# Side-chain swaps in a nanobody against a DUF4440 protein

The target is a DUF4440 domain-containing protein from Gammaproteobacteria.

Target sequence: MTDLLQHLRTLEAELHHPGVACSGERLAQLLHPQFHEVGRSGRRYDRDTVIAHLAQARGPTALAAQDYVLQALGPDCALLCYQSLHREGDGTQTALRASIWRRTPQGWQLFYHQGTAVPR

Starting nanobody, numbered sequentially rather than by an antibody scheme: QVQLVESGGGLVQPGGRLRLSCAASGFTFPIIVMQWYRQSPGTERELVAAIGFADGFTDYGDSVKGRFTISRDNAKTTVYLEMNSLKPEDTATYYCSAVDEGGRYWGRGTQVTVSS

Here is the predicted structure of the unmutated complex.
């Protein structure tokens, strides 16, 4: 496992454990000023909305996250892809996740995240 | 199995200092963060300090900023809390906590008492 893959996987995992591993001040550090995302539902969320939601959360957002793959897109940009599992009613739903991380003077910051629900 | 073992608590006079240690072992996933919490009787646990394992980011509760310092020994997976300028209101049981992708874990706690 490359050092960068391990590094970005661990930062991504902080965001999966809001209120437990990642404080509100830490969220503001990890999310790029232009951060936005598209959720599994197809809804778009801006940075302020995501920070507010995660600051209220009290535990992991998924049952598991696995199968991480990293692709460098340049010296200061990387695409991190993985699979997450979620409880949905009486079963589980898989989502495919993509995150674009950018290296800035403040460190690596999440620039974009997208979740795509996989049909059962 | 995951284990967190705290040490270094004790009785100290106001203005004194203590150093707490938390030795972590048994993790199968990479550690995300390690934290110190404290709790006095009749209160909820409060976050005292945190250190991120990806980049070494540190964070502190407002009441301890400038007086407490969290650090780690990368080789041994041991986290420290240096507590300076201790006050009677710092009296509490101090708990080490760690989070990995599998969940959150707690130590048994170590007592710190600041009293003349």
């Amino acid at each position: 496992m490359t050092d960068l893959l391990q590094h970005l996987r661990t930062l991504e995992a902080e965001l999966h454990h809001p209120g437990v591993a990642c404080s509100g001040e830490r969220l503001a550090q990890l999310l790029h000023p232009q951060f936005h995302e598209v959720g599994r539902s197809g809804r778009r969320y801006d940075r302020d909305t995501v920070i507010a939601h995660l600051a209220q959360a009290r535990g992991p957002t998924a049952l598991a996250a696995q199968d991480y793959v990293l692709q460098a897109l340049g010296p200061d940009c990387a695409l991190l892809c993985y699979q997450s599992l979620h409880r949905e009613g009486d079963g589980t739903q898989t989502a495919l996740r993509a995150s674009i991380w950018r290296r800035t003077p403040q460190g690596w910051q999440l620039f974009y995240h997208q979740g795509t629900a996989v049909p059962r | 199995q995951v284990q967190l073992v705290e040490s270094g608590g004790g009785l100290v006079q106001p203005g004194g200092r203590l150093r707490l240690s938390c030795a972590a072992s048994g993790f199968t996933f990479p550690i995300i963060v390690m934290q110190w919490y404290r709790q006095s009787p009749g209160t909820e646990r409060e976050l005292v300090a945190a250190i991120g394992f990806a980049d070494g980011f540190t964070d502190y509760g407002d009441s301890v900023k400038g007086r407490f310092t969290i650090s780690r020994d990368n080789a041994k997976t041991t986290v420290y809390l240096e507590m300076n300028s201790l006050k009677p209101e710092d009296t509490a049981t101090y708990y080490c906590s760690a989070v990995d992708e599998g969940g959150r874990y707690w130590g048994r706690g170590t007592q710190v008492t600041v009293s003349s």

Every structure and binding change here is a computed prediction, and none is confirmed by measurement.

1. The first candidate is D55L, in CDR2. The nanobody's Asp55 forms a salt bridge with target Arg26, but also lies near the negative charge of target Glu14. D55L is predicted to be strongly unfavorable for binding. The complex no longer has a reliable modelled arrangement. Leucine removes both the repulsion and the salt bridge, and the bridge probably matters more. The starting design remains the baseline.

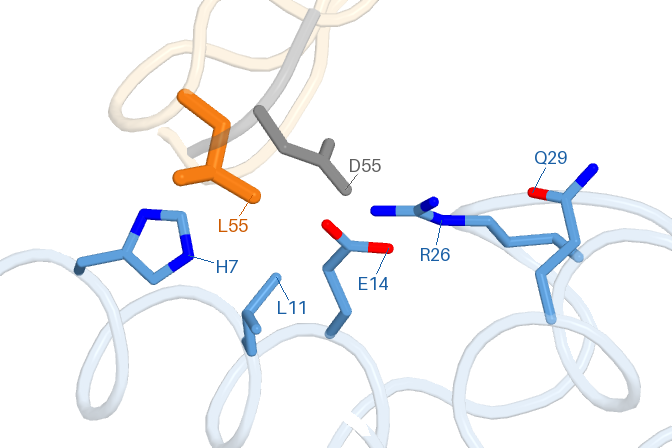
D55L near target Glu14 and Arg26, with the old side chain in gray, the new one in orange and target residues in blue. Only one of the repeated predictions is pictured each time, with dashes for its possible hydrogen bonds; the description keeps to bonds found in a majority of the models.

2. G52Y adds a side chain in CDR2, where Gly52 only grazes target Glu14. Applied to the baseline, G52Y favors binding in the prediction. Tyrosine lies against target Glu14, Ala21 and Arg26 and hydrogen bonds to the Ala21 backbone. Elsewhere, the nanobody's Asp55 is no longer close to Glu14, and its Val99 loses contact with target Val20. The ring likely fills space that glycine leaves empty, with the hydroxyl as an anchor. This becomes the baseline.

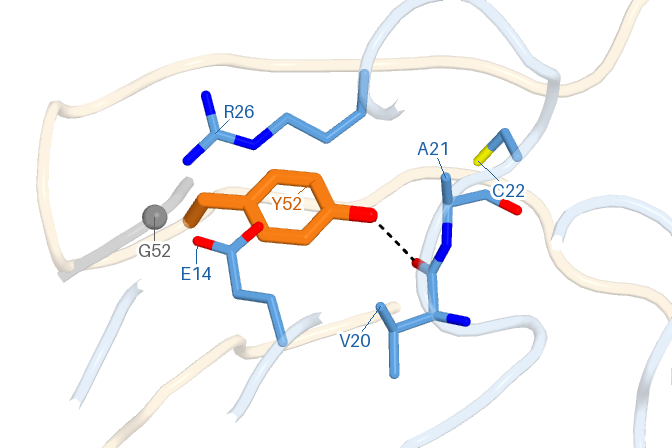
G52Y among target Glu14, Ala21, Cys22 and Arg26.

3. D55T replaces the aspartate that still pairs with target Arg26. When D55T is introduced into the baseline, predicted binding declines sharply. No dependable pose emerges. Threonine is small and polar, but it has no charge, and its hydroxyl is apparently a poor substitute for a carboxylate beside arginine. Asp55 stays.

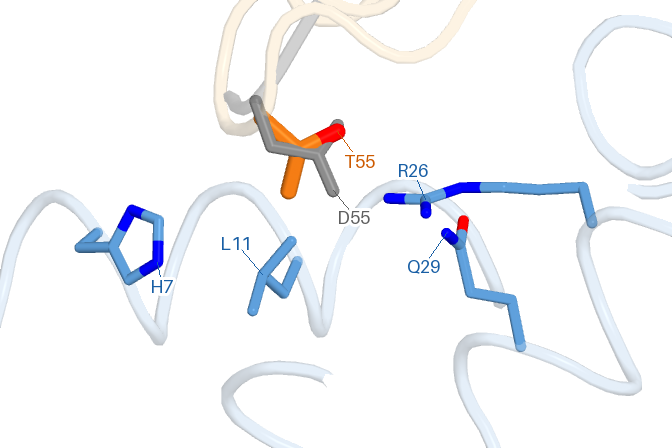
D55T with target His7, Leu11, Arg26 and Gln29.

4. Q35R changes a CDR1 glutamine that hydrogen bonds to the backbone of target Val20. Q35R is expected to be unfavorable for binding. Arginine keeps that bond, adds one to the target's Ala21 backbone and rests against Ala21. The nanobody's Tyr52 and Val99 gain contacts too, so the contacts alone do not explain the decline. One possibility is the cost of burying a positive charge without an acidic partner. Gln35 is kept.

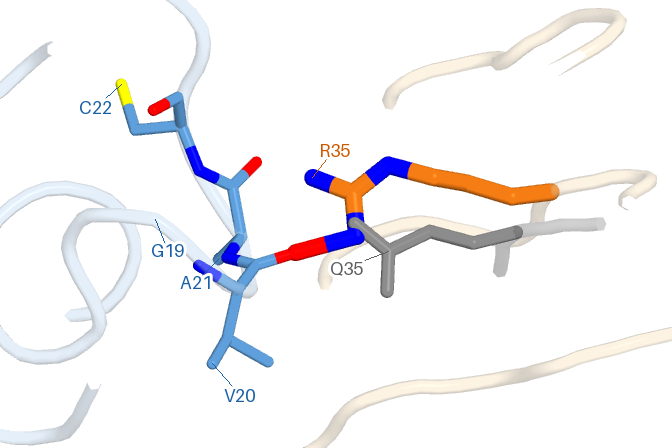
Q35R beside target Gly19, Val20, Ala21 and Cys22.

5. Y52M swaps out the tyrosine that touches target Glu14, Ala21 and Arg26 and bonds to the Ala21 backbone. Applied to the baseline, Y52M is predicted to disfavor binding heavily. The nanobody cannot be placed with confidence. Methionine offers bulk but no flat ring or hydroxyl, which suggests that size alone is not enough here. The baseline is unchanged.

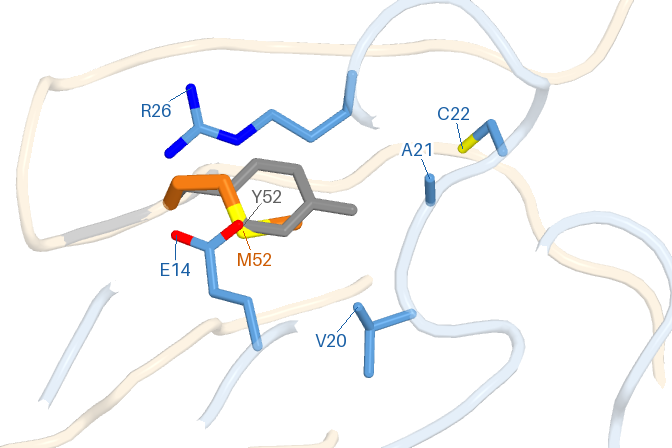
Y52M near target Glu14, Ala21 and Arg26, with the variant overlaid on the baseline's pose.

6. D59Y + E101Q removes two acids. In CDR2, Asp59 touches target Cys22, hydrogen bonds to Ser23 and sits near the like-charged Glu25. In CDR3, Glu101 forms a salt bridge with target Arg9. When the pair is introduced, modelled binding declines. Tyr59 leans on target Glu25 without the Ser23 bond, Gln101 only skims target Arg9 and His17, and the nanobody's Val99 regains target Val20. Losing two polar links probably outweighs the relief from repulsion, though neither swap can be singled out. Both are dropped.

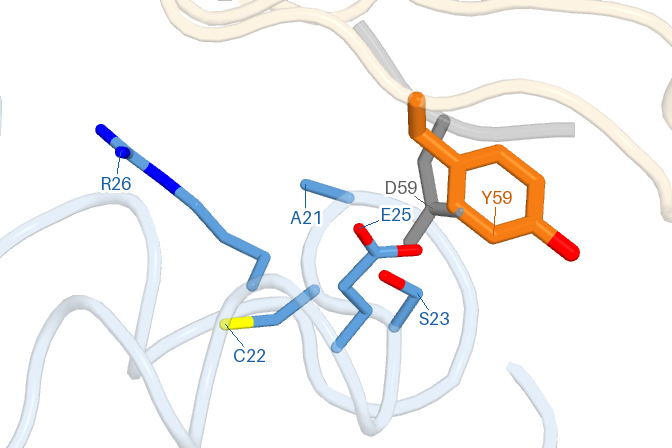
D59Y alongside target Cys22, Ser23 and Glu25.

7. Y52K + E101N alters both the tyrosine set among target Glu14, Ala21 and Arg26 and the glutamate paired with target Arg9. The combination is predicted to be highly unfavorable for binding. It yields no trustworthy pose. Lysine might pair with Glu14 but would also bring a positive charge near Arg26, while asparagine cannot make a salt bridge. Either swap could be responsible, and neither is retained.

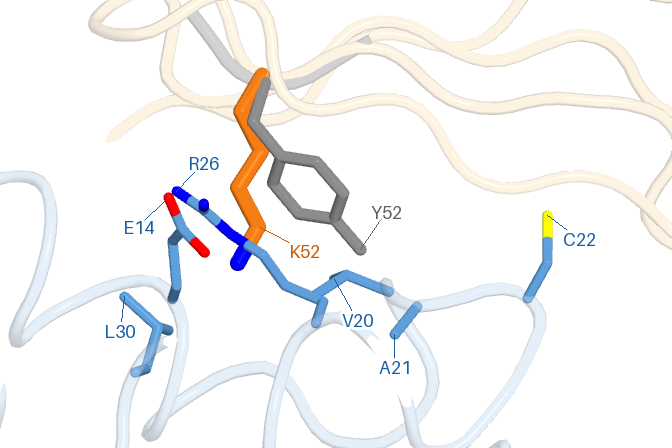
Y52K near target Glu14, Ala21 and Arg26, with the variant superposed on the baseline's pose.

8. I32Q changes a CDR1 isoleucine that rests against Ala13 and Glu14 on a target helix. Applied to the baseline, I32Q disfavors computed binding. Glutamine keeps both contacts and adds a hydrogen bond to the Ala13 backbone. The nanobody's Tyr52 and Arg104 also gain bonds to the target backbone, so lost contacts are not the explanation. A nonpolar side chain may simply suit this patch better, since an amide must shed water to enter it. Ile32 stays.

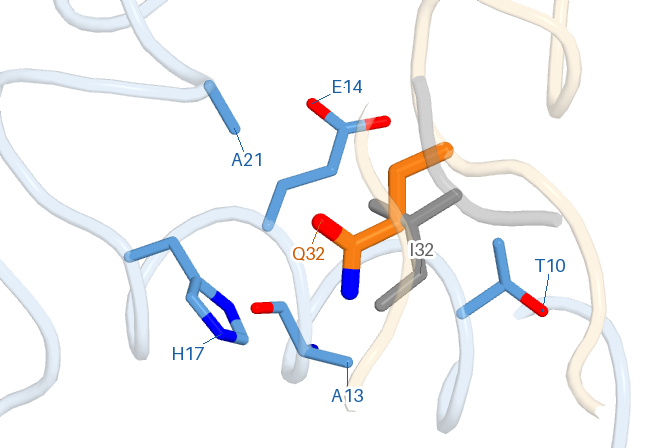
I32Q with target Thr10, Ala13, Glu14 and His17.

9. R104W replaces a CDR3 arginine that by now only brushes target Val20. When R104W is introduced, predicted binding falls steeply. The nanobody adopts a different pose, with tryptophan against target Ala62, Leu63, Ala64 and Arg87. These contacts belong to another arrangement and do not add to the existing interface. The large ring may fit poorly near Val20, or may draw the model toward a competing patch. The swap is discarded.

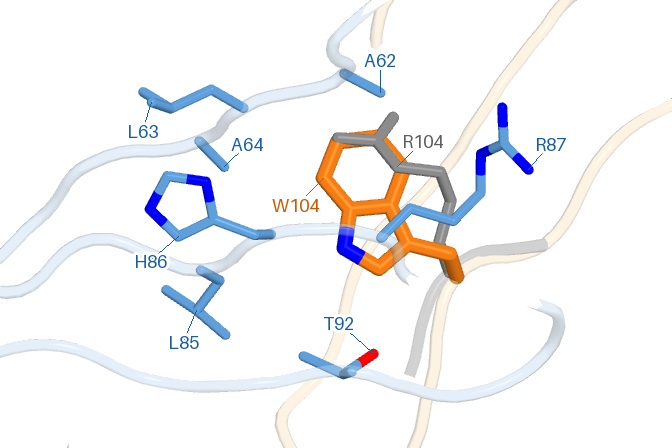
R104W with target Ala62, Leu63, Ala64 and Arg87, the earlier binder overlaid on this candidate's pose.

10. P30A + R104Q changes two lightly engaged residues: Pro30 in CDR1 grazes target Gln6, and Arg104 grazes target Val20. P30A + R104Q is predicted to be favorable for binding. Ala30 has faint contact with target Gln6 and Thr10, Gln104 settles against Val20, and the nanobody's Glu101 gains a backbone hydrogen bond with target His17. A neutral side chain may sit more comfortably by valine, and removing proline may relax CDR1, but the credit cannot be divided. Both swaps enter the baseline.

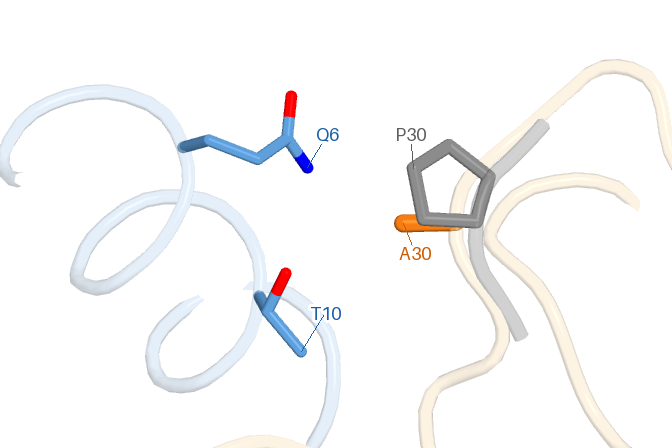
P30A next to target Gln6 and Thr10.

11. V99L lengthens a CDR3 side chain that currently contacts only target His17. Applied to the new baseline, V99L is expected to favor binding. Leucine reaches both His17 and Val20 in the target's loop, although the backbone bond between the nanobody's Glu101 and His17 disappears. The extra carbon likely gives a snugger hydrophobic fit. V99L is carried forward.

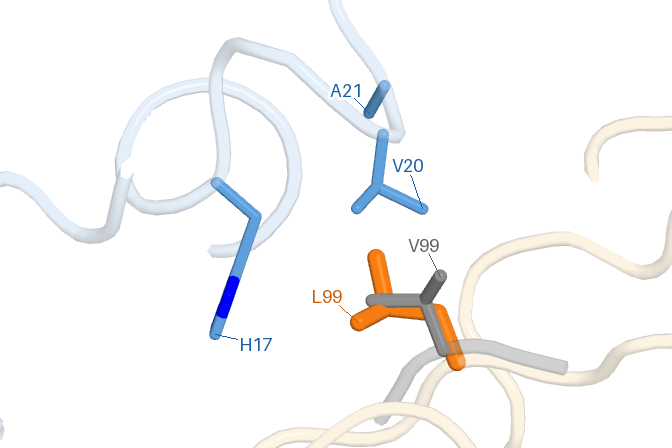
V99L with target His17, Val20 and Ala21.

12. Y52A trims the tyrosine, which still touches target Glu14, Ala21 and Arg26 and now bonds to the backbone of Cys22. When Y52A is introduced, modelled binding declines. Alanine makes only glancing contact with Glu14 and Arg26, and the hydrogen bond is gone. This mirrors the earlier gain over glycine and suggests that a small residue leaves the site underfilled. Tyr52 remains.

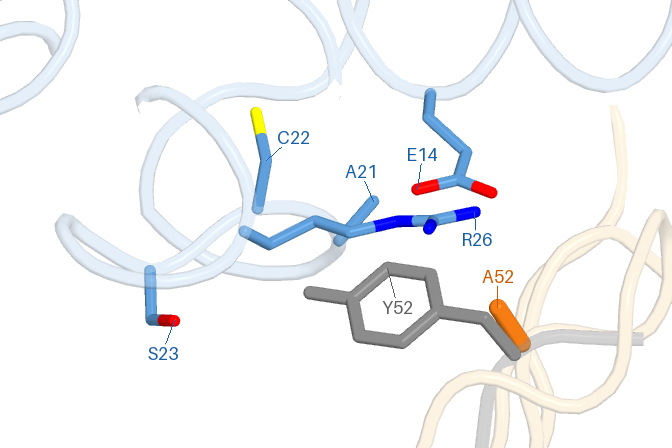
Y52A amid target Glu14, Ala21, Cys22 and Arg26.

13. E101L changes only the glutamate that forms a salt bridge with target Arg9. E101L is computed to be unfavorable for binding. Leucine just brushes target Arg9 and Ala13, offering little in exchange for the charge pair. Because this swap comes alone, it is clearer evidence than the earlier double swaps that an acid is useful here. Glu101 is kept.

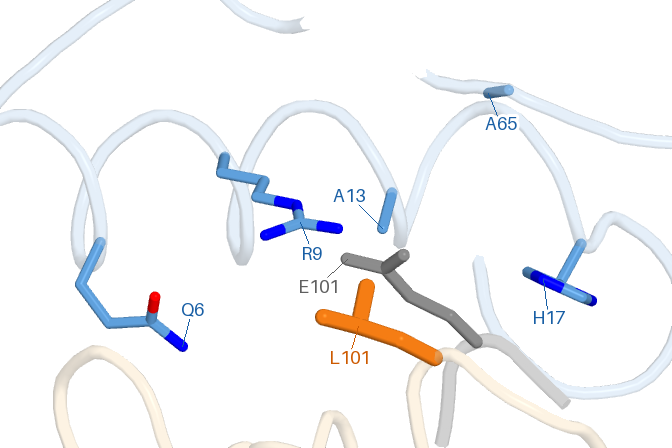
E101L near target Arg9, Ala13 and His17.

14. D55Y puts an aromatic ring in place of the aspartate paired with target Arg26. Applied to the baseline, D55Y is roughly binding-neutral in the prediction. Tyrosine gives up the salt bridge but contacts target His7, Leu11, Leu30 and Gly107, and hydrogen bonds to His7 and the Trp108 backbone. Its neighbors adjust: the nanobody's Ala54 trades a backbone bond with target His7 for one with Arg26, and Tyr52 loses its bond to target Cys22. Tyrosine seems to reach far enough to make up for the lost bridge, as leucine and threonine apparently cannot. With no clear gain, Asp55 stays.

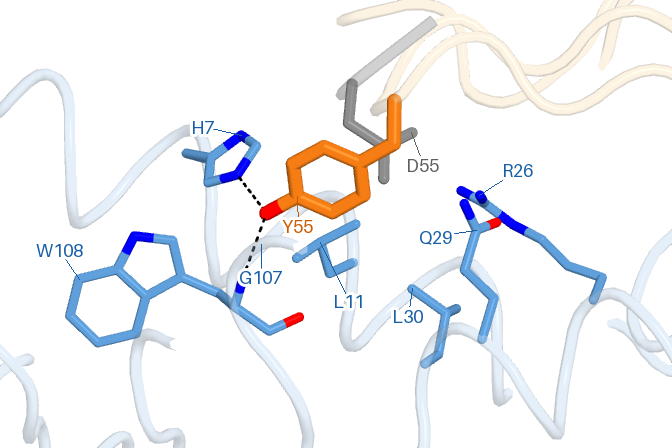
D55Y with target His7, Leu11, Arg26, Leu30 and Trp108.

15. F57G removes a CDR2 ring that lies across target Glu25, Arg26 and Gln29. When F57G is introduced, predicted binding drops sharply. Glycine retains only a trace of contact with Arg26, and the nanobody's Tyr52 loses its bond to target Cys22. The ring probably covers the nonpolar stems of these helix side chains and helps steady CDR2, which glycine could also make floppier. Phe57 is retained.

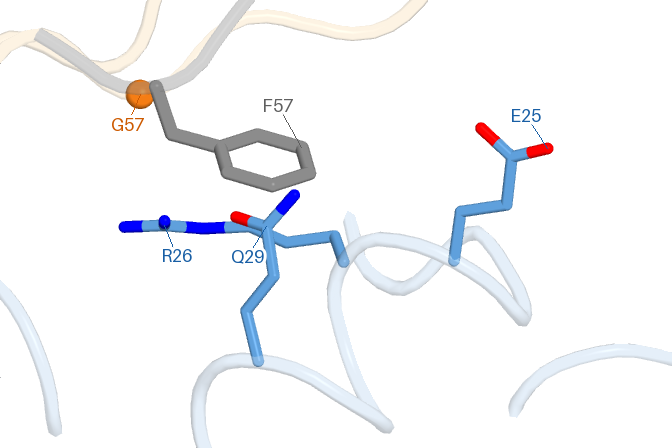
F57G opposite target Glu25, Arg26 and Gln29.

16. Y52V substitutes a short, branched residue for the tyrosine that spans target Glu14, Ala21 and Arg26 and bonds to Cys22. Y52V is predicted to be very unfavorable for binding. Valine touches only Arg26, and the nanobody's Ala54 loses its backbone bond to target His7. Branching near the backbone may disturb CDR2 without filling the site, which could explain a larger drop than with alanine. The baseline stands.

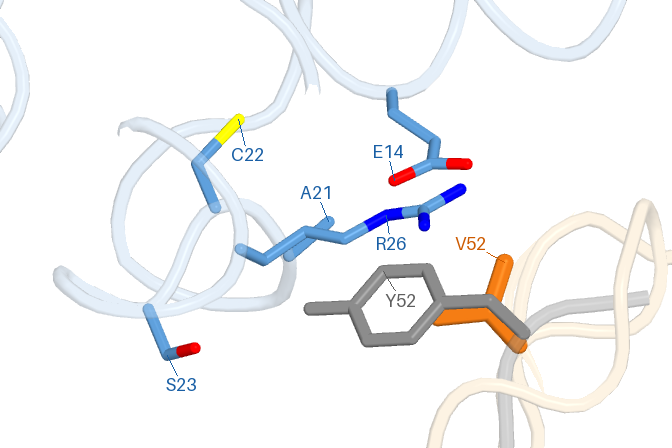
Y52V with target Glu14, Ala21, Cys22 and Arg26.

17. F29W enlarges a CDR1 ring that has only marginal contact with target Arg9. Applied to the baseline, F29W is expected to be about binding-neutral. Tryptophan makes the same faint contact and no others. This position seems too peripheral for extra bulk to matter, so Phe29 stays.

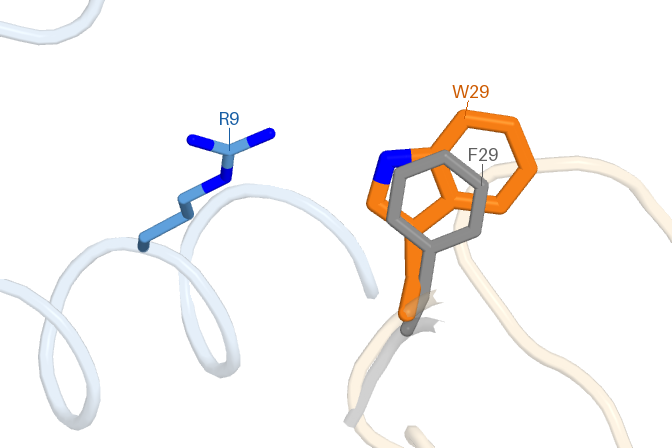
F29W near target Arg9.

18. Q35F + A54L changes the glutamine bonded to the target's Val20 backbone and a CDR2 alanine that nestles against target Thr10 and Leu11 while making a backbone hydrogen bond with His7. When both are introduced, computed binding declines. Phe35 touches Val20 and Leu54 touches His7, Thr10 and Leu11, but both hydrogen bonds vanish. The nanobody's Tyr52 also loses target Ala21 and Cys22, and its Asp59 loses target Ser23. The added bulk may push CDR2 out of position, though each swap's share is unknown. Neither is kept.

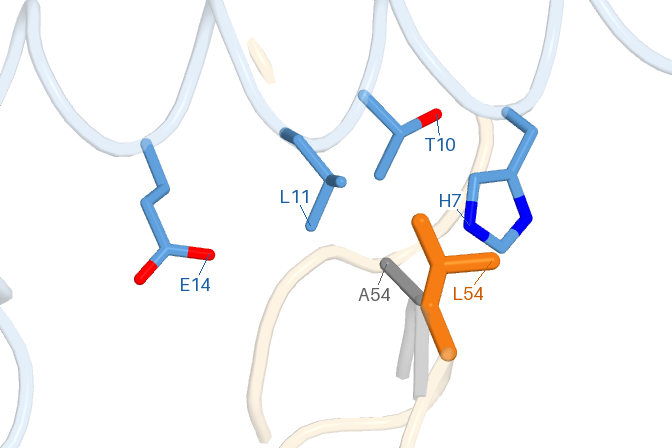
A54L with target His7, Thr10, Leu11 and Glu14.

19. A54F changes that same alanine alone, at its contact with target His7, Thr10 and Leu11. A54F is predicted to be unfavorable for binding. Phenylalanine touches target Gln6, His7 and Thr10, but the Leu11 contact and the His7 backbone bond are lost, as is the bond from the nanobody's Tyr52 to target Cys22. A small residue probably lets the loop's backbone approach the helix more closely. Ala54 stays.

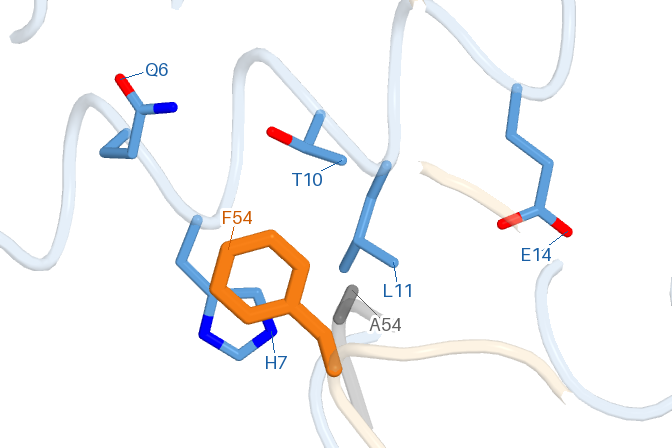
A54F with target Gln6, His7, Thr10 and Leu11.

The best design overall is candidate 11, carrying P30A + G52Y + V99L + R104Q. It is predicted to bind far better than the starting nanobody, and its interface is modelled with confidence.

Final sequence: QVQLVESGGGLVQPGGRLRLSCAASGFTFAIIVMQWYRQSPGTERELVAAIYFADGFTDYGDSVKGRFTISRDNAKTTVYLEMNSLKPEDTATYYCSALDEGGQYWGRGTQVTVSS

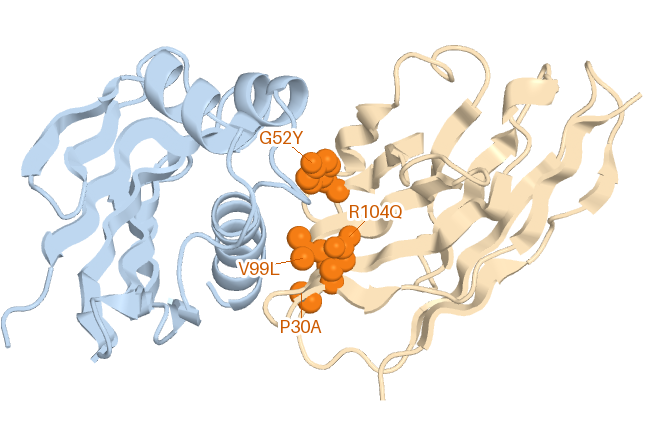
The whole final complex, with the target in pale blue, the nanobody in pale orange and the side chains that differ from the start as orange spheres.

So what does this target want from a binder? The predictions favor a CDR2 built around two aromatic rings: Tyr52 among target Glu14, Ala21 and Arg26, with a hydrogen bond to the loop backbone, and Phe57 across target Glu25, Arg26 and Gln29. Position 54 does best small, close to the helix bearing target His7. Two acids meet the target's arginines, Asp55 with Arg26 and Glu101 with Arg9, although tyrosine is a roughly equal alternative at 55.

The models also favor nonpolar Ile32 against target Ala13 and Glu14, and uncharged residues around target Val20: Gln35 for the backbone bond, Leu99 for hydrophobic reach, and Gln104, whose benefit is seen only together with Ala30. The nanobody's Asp59 bonds to target Ser23 and its framework Lys65 pairs with target Glu25, but neither is tested alone.

The predictions argue against removing either ring, crowding position 54, placing arginine at 35 or tryptophan at 104, and giving up a salt bridge without substantial contacts in return. Extra hydrogen bonds are no guarantee either, as both Q35R and I32Q add them while predicted binding weakens.